Client: The target is a DUF6415 family natural product biosynthesis protein from Streptomyces chartreusis, and the chain used here may be only one domain of it. The binder is a nanobody.
Target sequence: MSTAHEDTDTHARGPAAMRATVSWFLDQRTLPRHETLKLWDQDLAGFLRQLIPAIEELAASLPPGDVSGRVASVAVGEARARLHEPEAAGLHGETERVKRLARSVVSLCDQHATLTALRMCLTCDKPIKSDEAPVP
Starting nanobody: EVQLAESGGGLVEPGGSLRLSCAASGRDFIILRMGWGRQAPGKQRELVATISLSEITTYVDSVKGRFTISRDNAKNTVYLQMNSLKPEDTAVYYCNAVPVTPDQPGEESWGQGTQVTVSS

The predicted pose of the binder on its target:
Amino acid sequence: MSTAHEDTDTHARGPAAMRATVSWFLDQRTLPRHETLKLWDQDLAGFLRQLIPAIEELAASLPPGDVSGRVASVAVGEARARLHEPEAAGLHGETERVKRLARSVVSLCDQHATLTALRMCLTCDKPIKSDEAPVP
Amino acid sequence: EVQLAESGGGLVEPGGSLRLSCAASGRDFIILRMGWGRQAPGKQRELVATISLSEITTYVDSVKGRFTISRDNAKNTVYLQMNSLKPEDTAVYYCNAVPVTPDQPGEESWGQGTQVTVSS
Repeated sequence: MSTAHEDTDTHARGPAAMRATVSWFLDQRTLPRHETLKLWDQDLAGFLRQLIPAIEELAASLPPGDVSGRVASVAVGEARARLHEPEAAGLHGETERVKRLARSVVSLCDQHATLTALRMCLTCDKPIKSDEAPVP
Repeated sequence: EVQLAESGGGLVEPGGSLRLSCAASGRDFIILRMGWGRQAPGKQRELVATISLSEITTYVDSVKGRFTISRDNAKNTVYLQMNSLKPEDTAVYYCNAVPVTPDQPGEESWGQGTQVTVSS
């Protein structure tokens, strides 16, 4: 298993930026060209591969059987299944497949925010702090 | 329309390092695939490094292990860290941006370039 990964959670590229990028894509009203779909497919899969381990780490820090952890696990399972869906034969079907990946990115960004808030509550000295992140 | 402003070029000895920066404006940075190209005298411009929206990177073989591309979405900036520079790296380096729009080919933009000279 990978052991040399730098934790990307320490950089400016967090789930909020991912969510904004993906929301932009989902708001587009025109059928994408095939070449554009390939680029989005790659980046959406890249976002999911970053989000999944982050969510699993957060869920592992919660009590066993926690409802939010279980909901997150279901969302991760769905995202993993979508990552393995085969390329569709036509442009319309492929667009729908890529949009499903995008919806999973939004879902996992929301799960990440929920789990982060719960983790902060369990470890927070000052529950409503407006000027600093409580995580070291 | 994307405006690209490069900086960080200069003279450096072989084996030295430089860090190039490129600030992007005029379009939403989060939909731009970014890259760096270079053009040596008498040669065609070549892309040497690219970085996708999700930070998937590519490099040409001649710079792998020596150059690192990165991006900072908060600052709308892309960087090229160049280590172990060789005289063959002497070129004008150009920032590159390609918007990933769903309904049209990416409109490629290039900056005005910054000179990198590696003296032998």
What does the site look like?

Consultant: It combines helices and loops. The helical part includes T21, W24, F25, E35, L39, W40, D43, G46, F47 and Q50; the loops include R13, Q28, T30, P32 and R33. So there are aromatic surfaces, two arginines, and acidic groups at E35 and D43. The nanobody meets it with all three CDR loops. Numbers simply count along each chain, not by an antibody scheme. Everything here is computed: a structure prediction model's interface score, not a laboratory measurement, decides whether a variant counts as better or worse.

Client: Start in CDR1, with I31T. What does I31 do?

Consultant: I31 lies against the target's W24. The variant ranks worse than the starting design, which remains the best design so far. The model cannot place T31 with confidence. Threonine is smaller and more polar than isoleucine, so it probably offers the tryptophan less greasy surface.

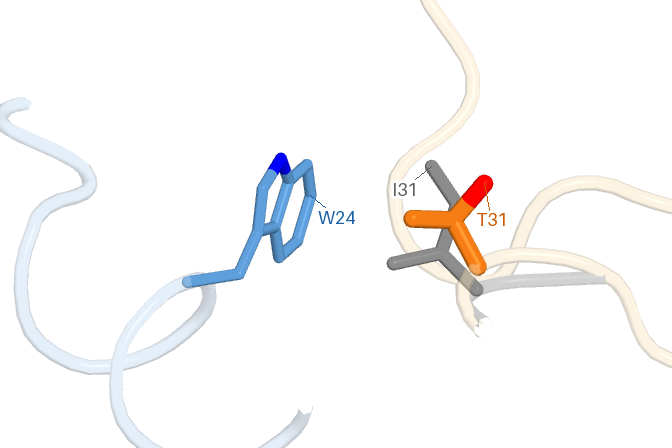
Close-up of I31T laid onto the earlier design's pose, with the old side chain in gray, the new one in orange and the target's W24 in blue. Here and below, any dashes link polar atoms that lie close in one sampled model; only those that persist from model to model count as bonds in the text.

Client: Now two substitutions in CDR3, V100I+D103S?

Consultant: V100 touches target L39 and W40 and makes a backbone hydrogen bond to W40, while D103 sits against target T30. Together, the substitutions reduce predicted binding. Neither new residue is confidently positioned. Isoleucine is bulkier than valine and serine lacks aspartate's charge, but the pair can't show which change matters.

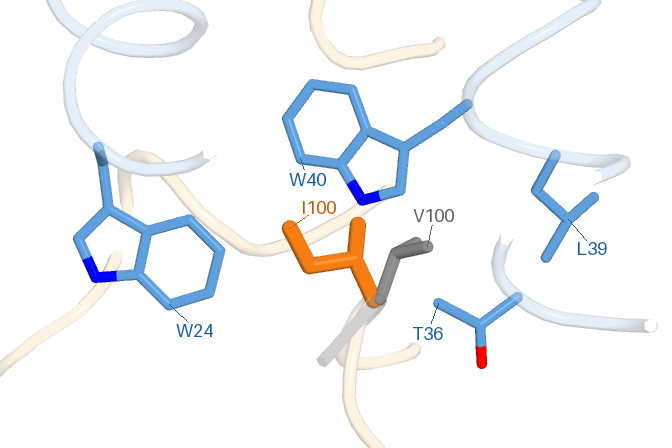
Close-up of V100I near the target's W24, T36, L39 and W40.

Client: Back to CDR1 for I30T?

Consultant: I30 rests on target A20 and T21. This variant ranks better, so I30T is carried forward. T30 now forms a hydrogen bond with target T21. A polar side chain probably suits this polar neighbor better than a greasy one does.

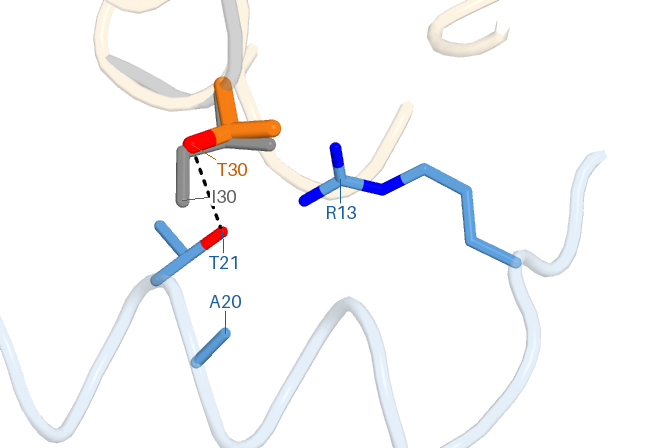
Close-up of I30T beside the target's R13, A20 and T21.

Client: In CDR2, what about S54F?

Consultant: S54 is busy: its side chain hydrogen-bonds to D43, its backbone hydrogen-bonds to D43 and Q50, and it touches D43, G46 and F47, all on the target. With phenylalanine there, the variant is much less likely to bind, by the model, and F54 has no reliable position. The large ring has no hydroxyl and may simply be too big for the space serine fills.

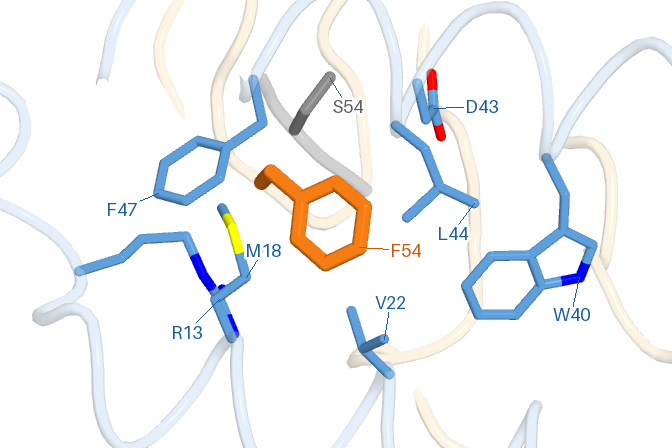
Close-up of S54F with the target's R13, M18, V22, W40, D43, L44 and F47.

Client: Two positions earlier, S52D?

Consultant: S52 hydrogen-bonds to target D43. Substituting it gives a variant predicted to bind far more weakly, with D52 not settled in the model. Charge is the likely reason: aspartate brings a second negative group up to the target's own aspartate.

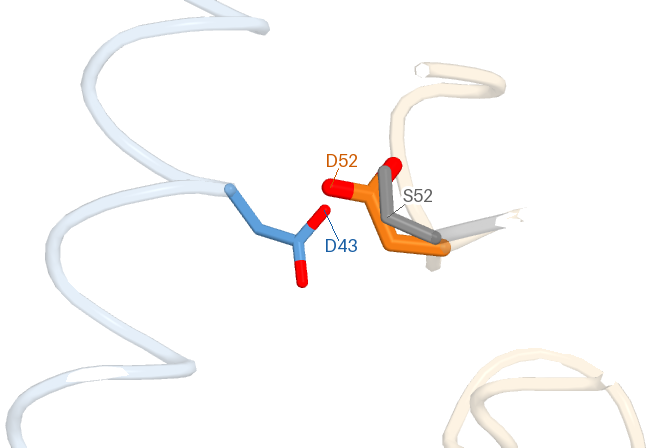
Close-up of S52D laid onto the earlier design's pose, with the target's D43.

Client: What of S54M+P102F, one substitution in CDR2 and one in CDR3?

Consultant: S54 has the contacts already described. P102 lies among target W24, Q28 and P32, and its backbone pairs with the backbone of target R33. The double variant ranks lower than the best design so far, and neither M54 nor F102 is placed with confidence. Both newcomers are larger than the residues they replace, which may be the trouble, though the blame can't be divided between them.

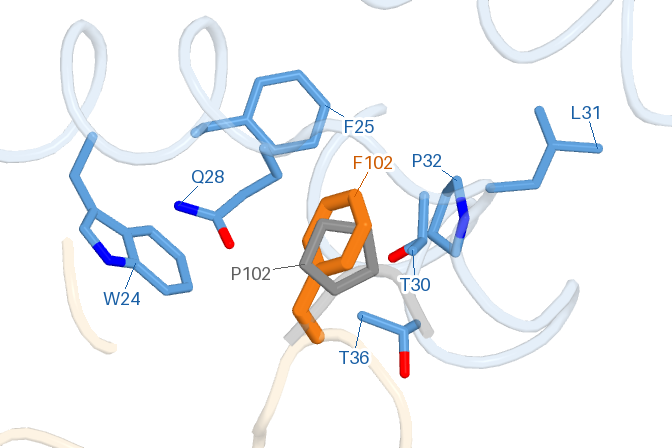
Close-up of P102F with the target's W24, F25, Q28, T30, L31, P32 and T36.

Client: And L53G+V100S?

Consultant: L53 covers target W40 and D43 and makes a backbone hydrogen bond to D43; V100 also touches W40. Predicted binding is greatly reduced, and the model gives no trustworthy position for G53 or S100. Both substitutions remove greasy surface near a tryptophan, a plausible cause, but their separate shares are unknown.

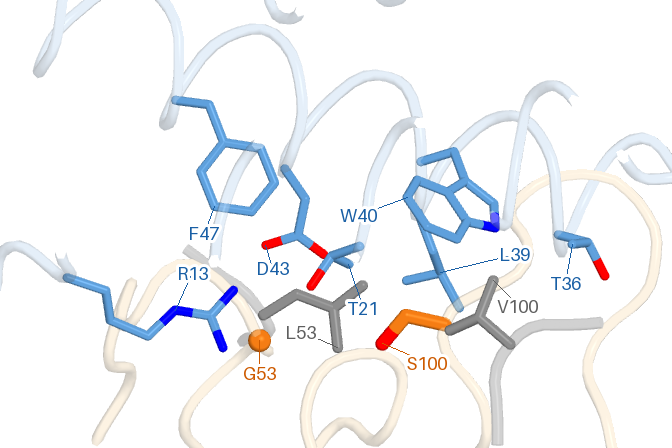
Close-up of L53G and V100S laid onto the earlier design's pose, with the target's R13, T21, T36, L39, W40, D43 and F47.

Client: Next, S54G+G106A?

Consultant: S54 is the CDR2 serine at target D43, whereas G106, in CDR3, has no steady contact with the target. This variant ranks far worse. Neither replacement is confidently posed. Glycine has no hydroxyl to hydrogen-bond with D43, which may explain much of the loss, but G106A came along and can't be cleared.

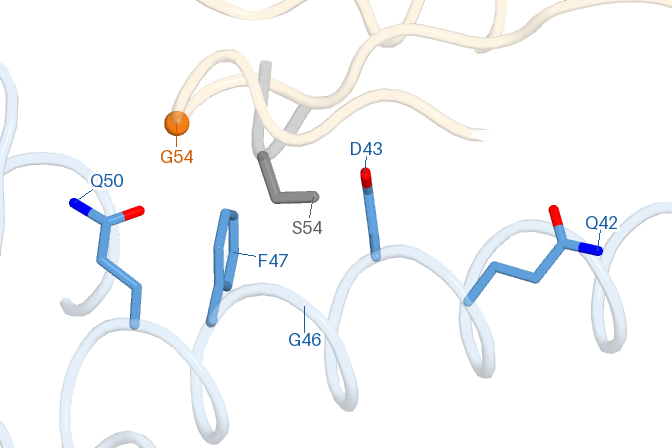
Close-up of S54G with the target's Q42, D43, G46, F47 and Q50.

Client: In CDR1, R33G?

Consultant: The nanobody's R33 forms a salt bridge with target D43 and lies along target L39. Without it, the design is predicted to bind much more weakly, and the region around G33 is not modelled reliably. Glycine has neither the positive charge to answer D43 nor a side chain to cover L39.

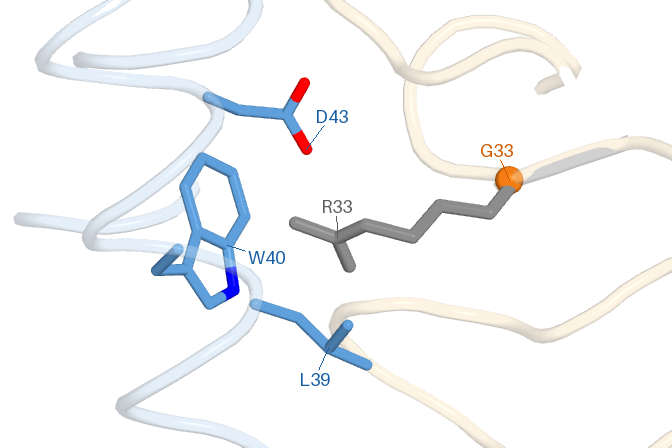
Close-up of R33G laid onto the earlier design's pose, with the target's L39, W40 and D43.

Client: Then V100G+P105D, both in CDR3?

Consultant: V100 touches target W40, and P105 sits against target R33. The pair ranks far better, and both substitutions join the best design so far. G100 makes a backbone hydrogen bond to W40, while D105 only grazes target R33 and T36. Elsewhere, P102 gains contact with target F25, and T101 loses a backbone hydrogen bond to T36. An acidic residue near an arginine is a sensible match, but neither substitution can claim the gain alone.

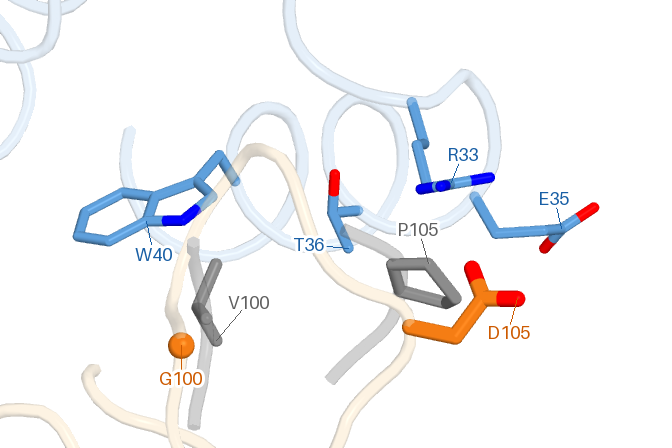
Close-up of V100G and P105D with the target's R33, E35, T36 and W40.

Client: How does T30I+E55G fare, with isoleucine back at position 30?

Consultant: T30 hydrogen-bonds to target T21; E55, in CDR2, has no steady contact. The variant ranks far lower. Yet I30 touches target A20 and T21 and makes a backbone hydrogen bond to T21, and G55 is as uninvolved as E55 was. P102 does lose its contact with target F25. These contacts don't explain so large a drop.

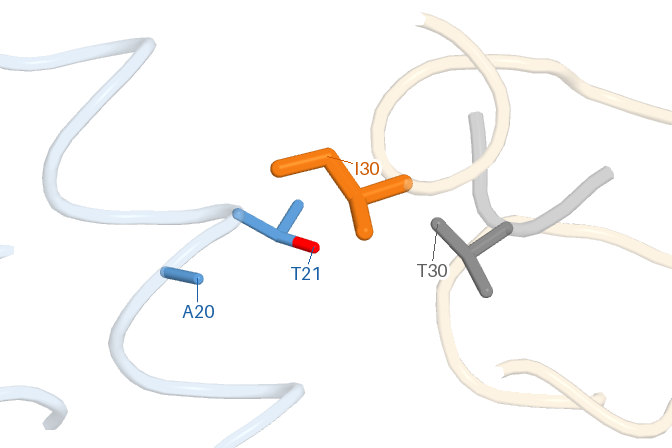
Close-up of T30I with the target's A20 and T21.

Client: The same T30I, this time with P102K?

Consultant: T30 still has its hydrogen bond to target T21. P102 touches target W24, F25, Q28 and P32, with its backbone paired to that of target R33. Together the substitutions make binding far less likely, by the model, and leave both residues without a dependable position. Lysine's positive charge close to target R33 may be unwelcome, but T30I could contribute too.

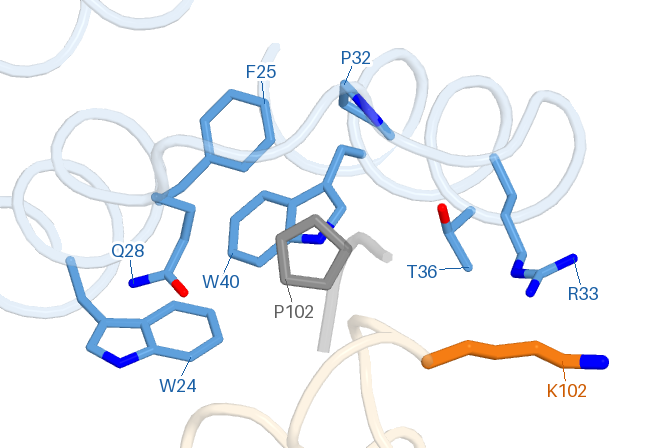
Close-up of P102K laid onto the earlier design's pose, with the target's W24, F25, Q28, P32, R33, T36 and W40.

Client: S52N+D103Y?

Consultant: S52 hydrogen-bonds to target D43. D103 touches and hydrogen-bonds to target T30, and makes a backbone hydrogen bond to target R33. Predicted binding falls sharply, with N52 and Y103 both poorly defined. Each new side chain is bigger, and tyrosine also gives up a negative charge near an arginine. Either substitution, or both, could be responsible.

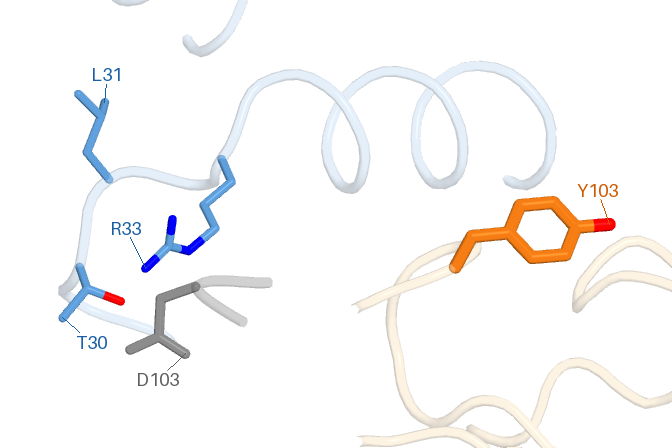
Close-up of D103Y laid onto the earlier design's pose, with the target's T30, L31 and R33.

Client: S54T keeps the hydroxyl. Does that change the answer at position 54?

Consultant: S54 still has its hydrogen bonds to target D43 and Q50 and its contacts with D43, G46 and F47. Even so, the variant ranks far worse, and T54 isn't confidently placed. Threonine is only slightly larger than serine, so the space here is probably tight.

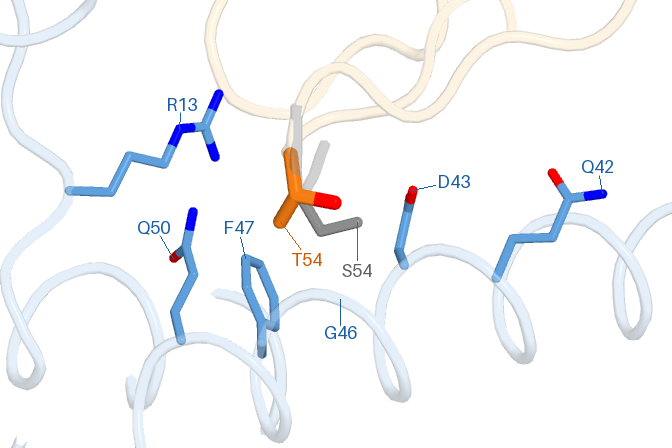
Close-up of S54T with the target's R13, Q42, D43, G46, F47 and Q50.

Client: I56L+G106P, in CDR2 and CDR3?

Consultant: I56 touches target Q42; G106 has no steady contact. This variant is predicted to bind more tightly, so both substitutions are kept. P106 now rests on target E35 and L39, while L56 has only a marginal contact with Q42. In addition, I31 reaches target W40 and Q104 makes a backbone hydrogen bond to T36, though D103 lets go of T30. Proline's added surface probably helps, but the two substitutions were not separated.

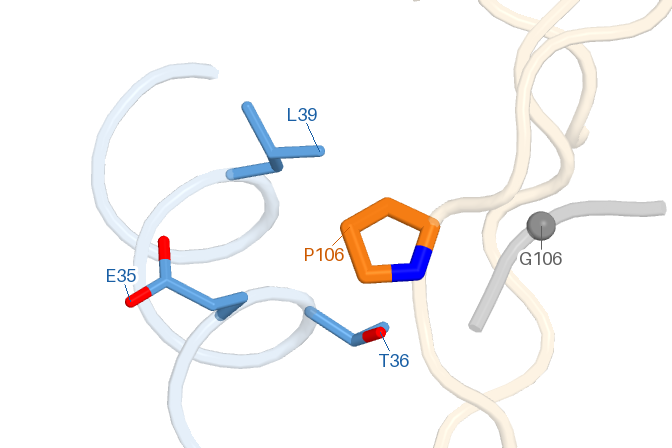
Close-up of G106P with the target's E35, T36 and L39.

Client: L53H+D105Y?

Consultant: L53 covers target W40 and D43 and has its backbone hydrogen bond to D43. D105 now forms a salt bridge with target R33. The double variant ranks far below the best design so far, and neither H53 nor Y105 is placed reliably. Losing the negative charge opposite R33 is one likely cost; swapping leucine for the more polar histidine may be another.

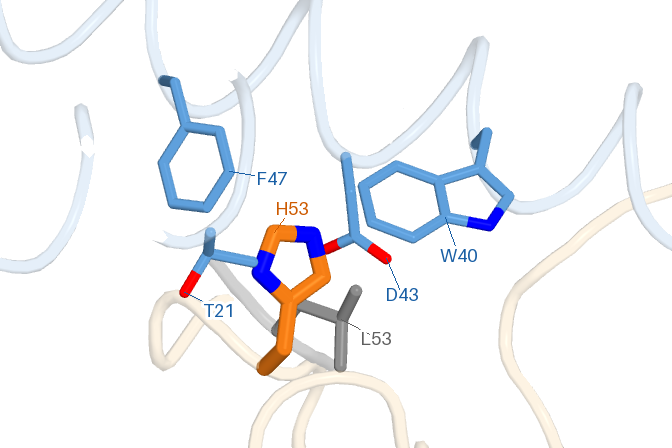
Close-up of L53H laid onto the earlier design's pose, with the target's T21, W40, D43 and F47.

Client: And I31L, which keeps a greasy side chain?

Consultant: I31 touches target W24 and W40. Predicted binding is much reduced. L31 contacts T21 and W24 but no longer W40. D103 regains target T30, while E55 loses a salt bridge with target R13 and Q104 its backbone hydrogen bond to T36. Leucine is equally greasy but differently branched, so side-chain shape probably matters here.

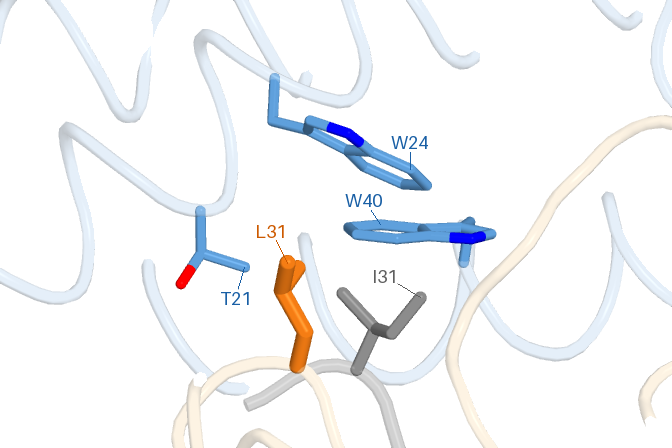
Close-up of I31L with the target's T21, W24 and W40.

Client: So which design stands at the end?

Consultant: The one carrying I30T, V100G, P105D, I56L and G106P. It ranks far better than the starting nanobody, and its predicted interface is confident.
Final nanobody: EVQLAESGGGLVEPGGSLRLSCAASGRDFTILRMGWGRQAPGKQRELVATISLSELTTYVDSVKGRFTISRDNAKNTVYLQMNSLKPEDTAVYYCNAVPGTPDQDPEESWGQGTQVTVSS

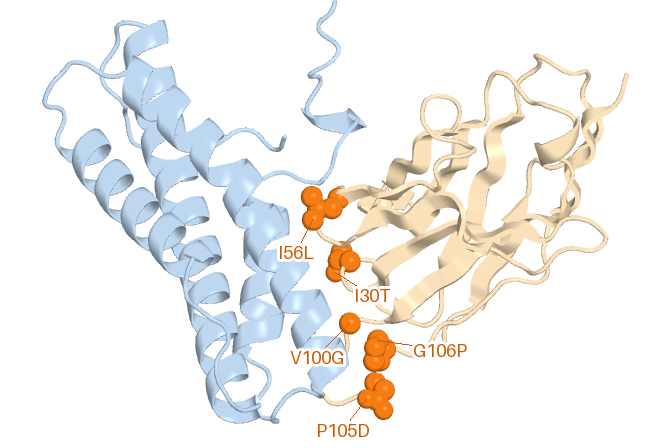
The whole final complex, with the target in pale blue, the binder in pale orange and the side chains that differ from the start as orange spheres.

Client: What does this target want from a binder?

Consultant: Around target D43, the predictions favor a positive charge at R33 and small hydroxyl side chains at S52 and S54. Avoid acid at 52 and anything larger at 54: even threonine fails alone. Glycine at 54 also fares badly, though only tested alongside G106A. At 31, keep isoleucine for W24 and W40, since both threonine and leucine rank worse. Leucine at 53 looks valuable beside W40, but both of its replacements came with other substitutions.

At 30, threonine beats isoleucine in the one clean comparison. In CDR3, glycine at 100 and an acid at 105, facing target R33, are favored as a pair, and proline at 106 together with leucine at 56. Proline at 102 and aspartate at 103 seem worth keeping, though neither was tested alone. Whether any of these nanobodies truly binds remains unknown.